The target is a DUF5333 domain-containing protein from Pseudorhodobacter sp., possibly just one domain of it.

Target sequence: MTKIWPVFLIAATLAMGPALAEGKVPLPQEAHINDQLIAAAAGDILRHTCPTLEARTFVVLTKLAQLKSYTRAQGYDEAEVKLFLKDKAQKARIKASAKAYLSAAGALPDNPDSYCAAGEAEIAKGTQVGSLLRSTK

Starting nanobody, numbered sequentially along the chain: QVQLQESGGGLVQAGGSLRLSCAASAAPFIFPVMGWYRQAPGKERAAAAAASSSGLKGAADSVKGRFTISRDNAKNTVYLQMNSLKPEDTAVYYCAALLNLDDQLDYWGQGTQVTVSS

In silico complex, binder last:
């Protein structure tokens, strides 16, 4: 039996060109903005649930300022970003995603100490969530 | 070259107030983020409060509701109003400013002592 692959190389080359279509994606679907907001929401849950975790204020503010610069660079209008951030359904979705992240990291809603352990692990691993926090222990 | 000059530290009784100022001299630009770190005896330096040039503000949970940060961008100056001071607020307070939005702080003041007696 012979292998017959030369024809697929030509088709694969042509299919790889569609990439960076013009225009901005809708805010709920823009990966970078939503990933940053989910990480911030996860950090906020941790600092409010675990008394030995504190926000790194300058780091948090710096990342928010960077995110604001990013939204302008991507062409989002300031008013539409403000409406997105204030939207109750979007805030609930981001918070739910943050809870799912923390659940995967070992945080259990019926065990507040598990949030401290999750936050300490995030700090030790140097994750995006961990970079927002310091431990007072 | 750019220098951060702190003022307003000193000795105060618990429950008292102080206002810190930090002016950036010789800066041909407005810093994206300015604010205050503090270092208590035997502790690591930790952020107390910060403000962006666009009006975003943040403060450590331990000082929220007691400390208020503000900026005057035209004067390249940041202020920290410290009310209801506690002995635990005793620290050297450092002004800090970011030139760019990396996660590094580019400029530091020399620090001003705040001492809160019980």
């Amino acid at each position: 039996m012979t292998k017959i692959w030369p024809v697929f190389l030509i088709a694969a080359t042509l299919a790889m060109g569609p990439a960076l279509a013009e225009g901005k994606v809708p805010l709920p679907q823009e990966a970078h903005i939503n990933d940053q907001l989910i990480a911030a929401a996860a950090g906020d849950i941790l600092r409010h649930t675990c008394p030995t975790l504190e926000a790194r204020t300058f780091v948090v503010l710096t990342k928010l300022a960077q995110l604001k610069s990013y939204t302008r660079a991507q062409g989002y209008d300031e008013a539409e970003v403000k409406l997105f951030l204030k939207d109750k359904a979007q805030k609930a979705r981001i918070k739910a995603s943050a809870k799912a992240y923390l659940s995967a990291a070992g945080a259990l809603p019926d065990n507040p100490d598990s949030y401290c352990a999750a936050g300490e692990a995030e700090i030790a691993k140097g994750t995006q969530v961990g970079s927002l926090l310091r431990s007072t222990k | 070259q750019v220098q951060l000059q702190e003022s307003g530290g000193g000795l105060v009784q618990a429950g008292g107030s102080l206002r810190l100022s930090c002016a950036a001299s010789a800066a041909p630009f407005i810093f994206p983020v300015m604010g205050w770190y503090r270092q208590a005896p035997g502790k690591e330096r930790a952020a107390a409060a910060a403000a962006s040039s666009s009006g975003l503000k943040g403060a450590a949970d331990s000082v929220k509701g007691r400390f208020t940060i503000s900026r005057d961008n035209a004067k390249n100056t940041v202020y920290l109003q410290m009310n209801s001071l506690k002995p635990e607020d005793t620290a050297v307070y450092y002004c800090a400013a970011l030139l760019n939005l990396d996660d590094q702080l580019d400029y530091w003041g020399q620090g001003t002592q705040v001492t809160v007696s019980s």

All structures here are computed rather than measured, as is every call on whether a swap strengthens, weakens or preserves binding.

The first candidate is A96G, in the binder's CDR3. Against the target, it is predicted to perform worse than the starting design, which stays the incumbent. The methyl group of A96 rests against the target's F58, a helix residue also contacted by binder residues V33, Y37, A47, A50 and L105. The glycine variant cannot be placed on the target with confidence, so its contacts are unknown. Removing the methyl may leave a gap beside the aromatic ring, or make the base of the loop too flexible.

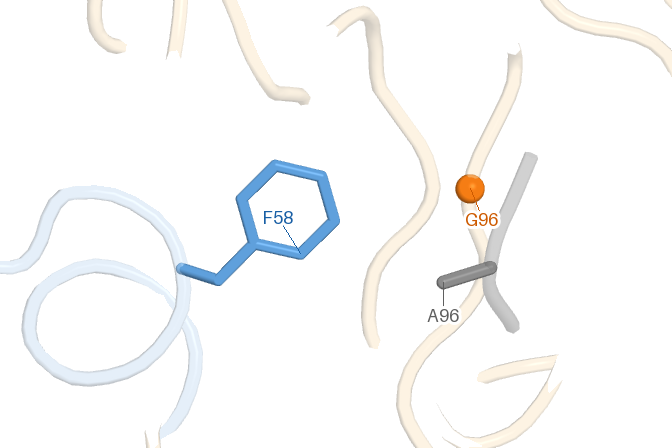
The A96G swap beside the target's F58, with the old side chain in gray, the new one in orange and target residues in blue. Each close-up shows one of several predicted models, with close polar atoms joined by dashes; a bond that most other predictions lack is treated as absent in the text.

Once K57T+D106H is made, binding is expected to increase greatly, and this candidate becomes the incumbent. Binder position 57, in CDR2, only grazes the target's L61, whether as lysine or as threonine. In CDR3, D106 has no lasting contact, whereas H106 lies against the target's F58. Other binder residues pick up contacts too: A50 with the target's L61, L56 with A65 and L98 with F58. A histidine ring is a more plausible neighbour for phenylalanine than a carboxylate is, but the swaps arrive together and neither can take the credit alone.

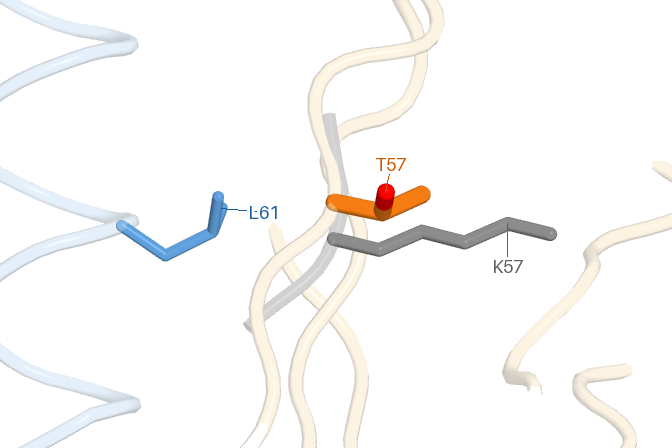
The K57T swap, shown with the target's L61.

The predicted binding call for N100D is a loss, so the incumbent stands. Neither asparagine nor aspartate at this CDR3 position holds a contact with the target, yet the binder's L98 comes away from the target's F58. The effect is presumably indirect: another negative charge close to the binder's D102 and D103 could change how the loop sits.

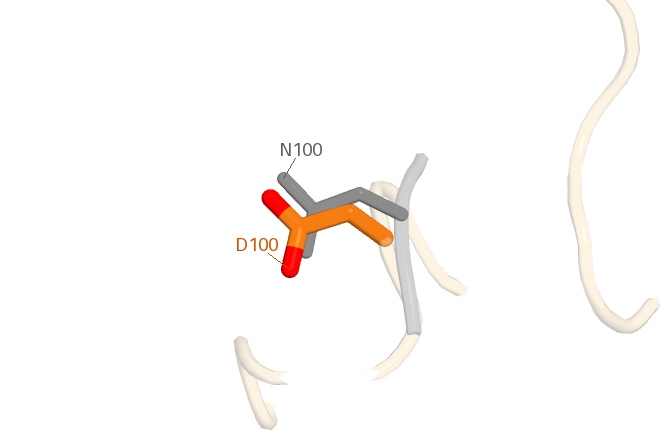
The N100D swap, with no target residue near enough to draw.

According to the prediction, A50L+D102G binds the target far worse than the incumbent, and it is dropped. In the incumbent, A50 of CDR2 fits against the target's F58 and L61, while D102 of CDR3 just brushes the target's Q66. No reliable complex emerges for the variant. Leucine may be too large for the space alanine occupies, and glycine may loosen CDR3, but this pair does not separate the two possibilities.

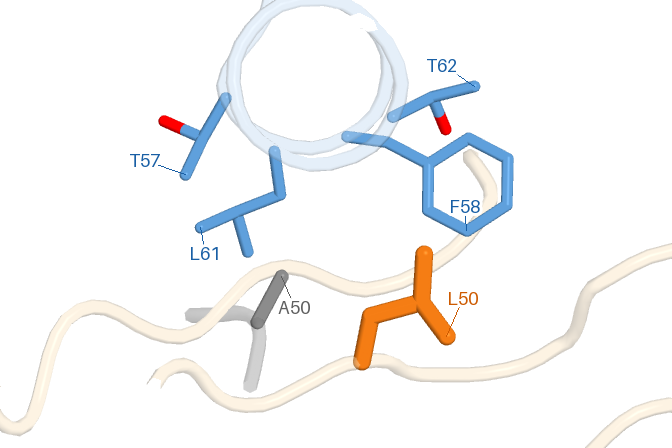
The A50L swap among the target's T57, F58, L61 and T62.

Against the target, D102N is predicted to perform better than the incumbent, and it takes over. The aspartate's faint contact with the target's Q66 disappears and the asparagine forms no stable one in its place, so the contacts do not explain the gain. The swap removes a negative charge while keeping much the same shape. Taken with N100D, it suggests that this stretch of CDR3 does better with less negative charge.

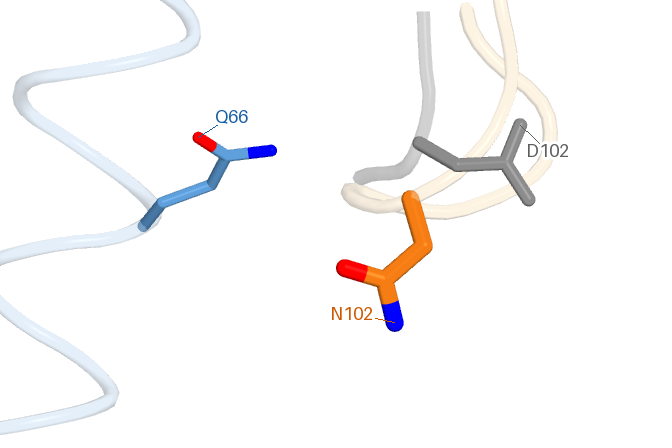
The D102N swap next to the target's Q66.

With L101I+L105I, both in CDR3, binding is expected to fall far below that of the incumbent, and neither swap is kept. The binder's L101 lies across the target's A65 and Q66 and makes a backbone hydrogen bond to Q66. Isoleucine preserves that bond and the Q66 contact but no longer reaches A65. L105 has no persistent contact in the current incumbent, whereas I105 meets the target's F58. Meanwhile the binder's A50 loses the target's L61. Isoleucine branches closer to the backbone than leucine does, which may spoil the fit along the helix, although either swap could be responsible.

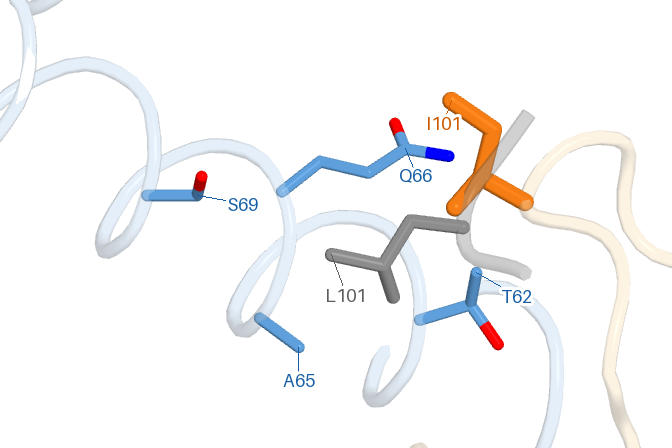
The L101I swap with the target's T62, A65, Q66 and S69.

For S52Y+L101Y, the computed call is a large loss, leaving the incumbent in place. S52, in CDR2, sits at the fringe of the target's L61 and A65, and L101 provides the contacts with A65 and Q66 just described. The double tyrosine variant yields no trustworthy binding arrangement. Both swaps put a bulky ring close to the target's helix, so crowding at one or both sites is a reasonable guess.

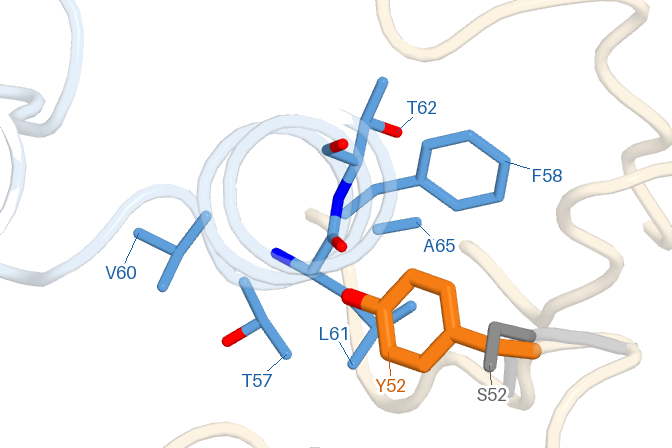
The S52Y swap, with the variant laid onto the earlier design's pose, near the target's T57, F58, V60, L61, T62 and A65.

The prediction has G58I binding worse than the incumbent, so the glycine stays. The binder's G58, in CDR2, makes only glancing contact with the target's T57 and L61. Isoleucine presses against both and also reaches the target's V60. The added contact does not account for a loss. Possibly the backbone needs glycine's freedom here, or a side chain holds the binder slightly off its preferred seat.

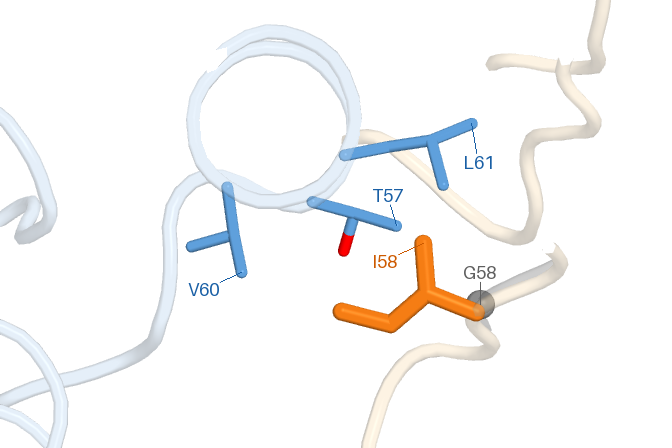
The G58I swap facing the target's T57, V60 and L61.

Against the target, A59P+L101G is modelled as performing far worse than the incumbent and is set aside. In CDR2, A59 skims the target's T57, and proline gives up even that. In CDR3, G101 merely brushes the target's T62 and Q66, without leucine's hold on A65 and Q66 or the backbone hydrogen bond. The binder's A47 also leaves the target's T57, its L98 leaves T62, and its K64 moves away from the like charge of the target's R47. A salt bridge appears between the binder's D103 and the target's R56. Neither that bridge nor the eased repulsion seems to make up for the lost nonpolar contact, though proline's backbone constraint may share the blame.

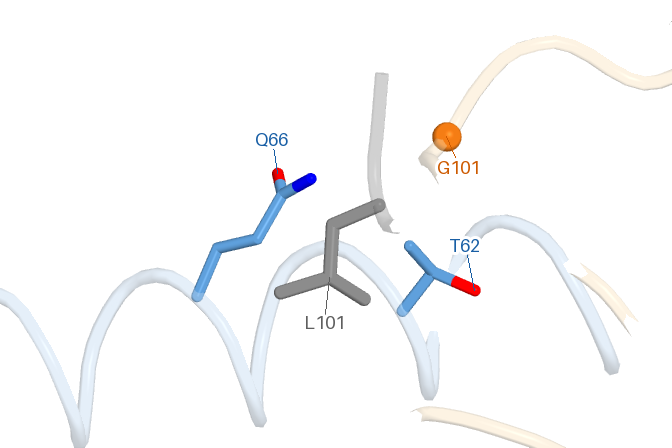
The L101G swap near the target's T62 and Q66, with the old binder laid onto the new pose.

Once L98I is introduced, binding is expected to decrease relative to the incumbent, which is retained. In the incumbent, this CDR3 leucine leans on the target's T62, while isoleucine contacts the target's F58 instead. The two side chains are the same size and similarly hydrophobic, so shape is the likely issue. F58 already has several partners, and another may be worth less than the contact with T62.

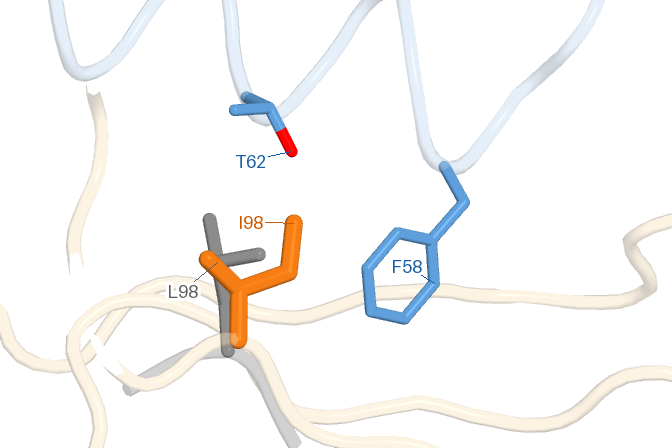
The L98I swap with the target's F58 and T62.

The binding call for L98F is a large predicted loss, and leucine again remains. Phenylalanine likewise trades the target's T62 for F58, but the disturbance spreads further. The binder's L101 shifts onto T62, losing both the target's A65 and its backbone hydrogen bond to Q66. The larger ring appears to displace the neighbouring part of CDR3, which would explain why it costs more than isoleucine.

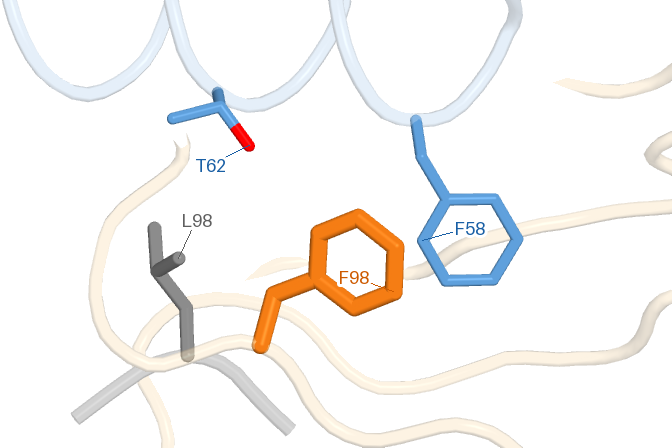
The L98F swap with the target's F58 and T62.

According to the prediction, A50T binds far worse than the incumbent, and it is not carried forward. The binder's A50 nestles against the target's F58 and L61, and with threonine there the complex can no longer be modelled with confidence. This single swap shows that the position is sensitive on its own. Threonine and the earlier leucine are both larger than alanine, suggesting a space with room for little more than a methyl group. Threonine would also bring a hydroxyl into nonpolar surroundings.

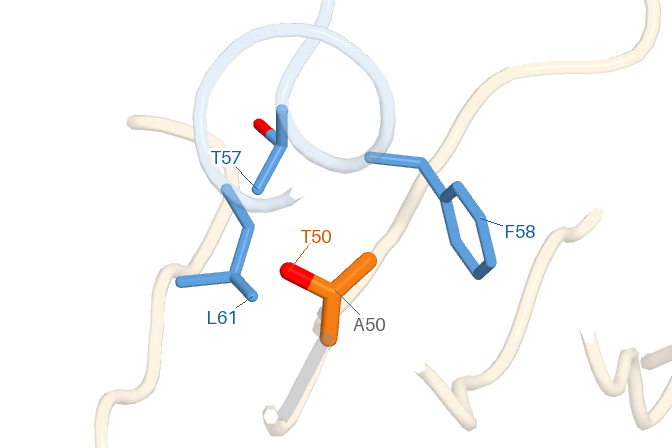
The A50T swap, with the variant laid onto the earlier design's pose, beside the target's T57, F58 and L61.

Against the target, L56I+L98A is predicted to perform far worse, so the incumbent is unchanged. In CDR2, L56 reaches the target's L64, whereas isoleucine settles on the target's L61. In CDR3, alanine at 98 gives up the target's T62 and finds no other partner. The binder's D103 moves against the target's V59 and T62, but a carboxylate is probably a poor substitute for leucine on that surface. Each swap removes a leucine contact, and their shares of the loss are unknown.

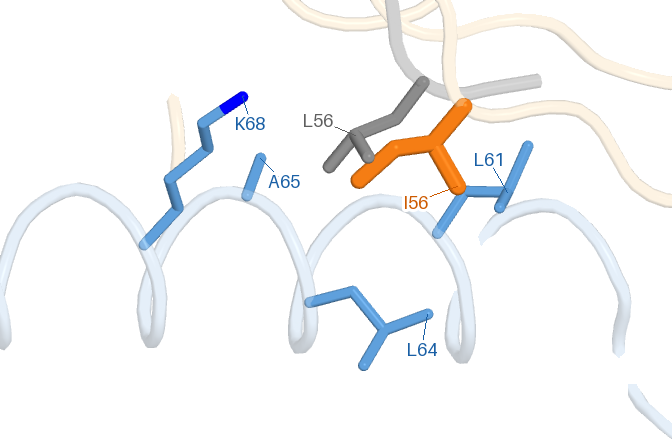
The L56I swap among the target's L61, L64, A65 and K68.

With T57S+G58Y in CDR2, binding is expected to decrease sharply, and the incumbent holds. Serine at binder position 57 grazes the target's L61 just as threonine does. Tyrosine at 58 turns glycine's light touch into fuller contact with the target's T57, and the interface rearranges. The binder's S54 gains a backbone hydrogen bond to the target's K68, and its L101 picks up V59 and T62. However, the binder's A47 loses the target's F58, A50 loses L61, and the salt bridge from the binder's D61 to the target's R47 breaks. Together with G58I, this suggests that bulk at binder position 58 unseats the binder, although the serine is not tested separately.

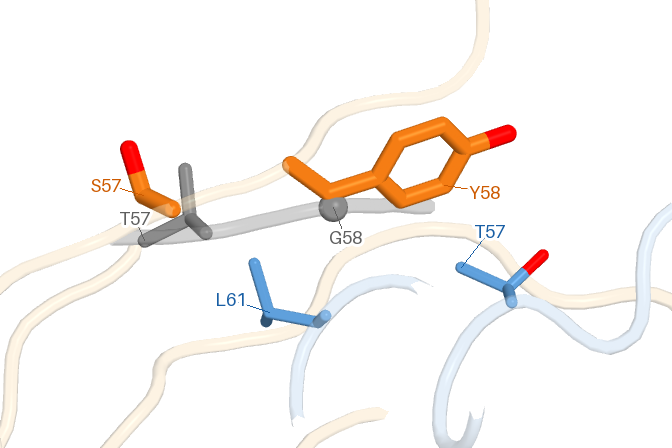
The G58Y and T57S swaps, shown with the target's T57 and L61.

For L98M+L105R, both in CDR3, the predicted call is a large loss, and the pair is discarded. Methionine keeps leucine's contact with the target's T62 and adds F58. Neither leucine nor arginine at 105 engages the target consistently. These contacts do not explain the result. Methionine's flexibility or arginine's charge could be costly, and touching T62 evidently does not guarantee a favorable prediction.

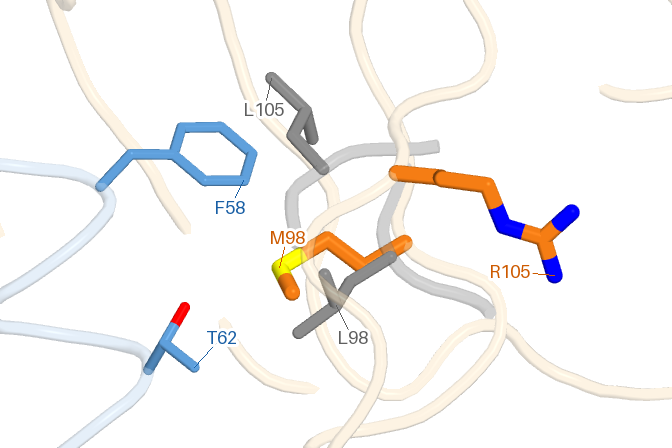
The L98M and L105R swaps, shown with the target's F58 and T62.

According to the prediction, P28G+F29I binds better than the incumbent and replaces it. Neither CDR1 position has a stable target contact before or after, so direct contacts offer no explanation. Exchanging a rigid proline for glycine and an aromatic ring for a smaller side chain may let CDR1 settle differently, but the two effects cannot be told apart.

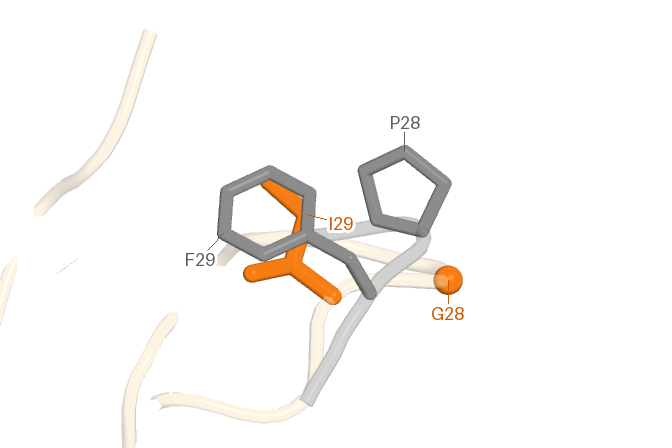
The P28G and F29I swaps, with no target residue near enough to draw.

The best design overall carries P28G+F29I+K57T+D102N+D106H. It is predicted to bind far better than the starting nanobody, and its interface is modelled with confidence.

Final sequence: QVQLQESGGGLVQAGGSLRLSCAASAAGIIFPVMGWYRQAPGKERAAAAAASSSGLTGAADSVKGRFTISRDNAKNTVYLQMNSLKPEDTAVYYCAALLNLNDQLHYWGQGTQVTVSS

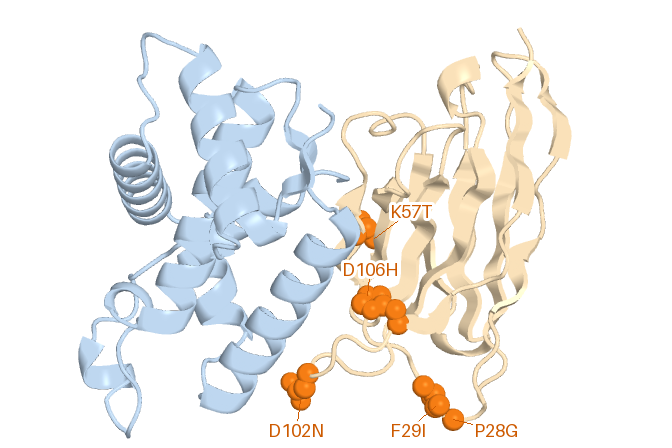
The whole final complex, with the target in pale blue, the binder in pale orange and the side chains that differ from the start as orange spheres.

The predictions favor a close, largely nonpolar fit along the target's helix, centred on F58. In the final model that ring is surrounded by the binder's V33, Y37, A50, A96, L98 and H106. Alanine is favored at binder positions 50 and 96, and glycine at 58. Leucine is favored at 98, which joins V33 against the target's T62, and at 101, which covers the target's A65 and Q66 and makes a backbone hydrogen bond to Q66. The binder's L56 against the target's L64 also looks worth keeping, though the evidence at 56 and 101 comes only from paired swaps. Framework residues complete the interface: the binder's D61 forms a salt bridge with the target's R47, A47 meets the target's T57, and A46 meets R134 on a target strand.

The predictions disfavor larger side chains at binder positions 50 and 58, glycine at 96, and reshaping the leucine at 98. They prefer neutral asparagine to aspartate at 100 and 102. Extra contacts alone are a poor guide, since several variants gain them and are still predicted to bind worse, while some favored swaps lie at positions with no lasting target contact.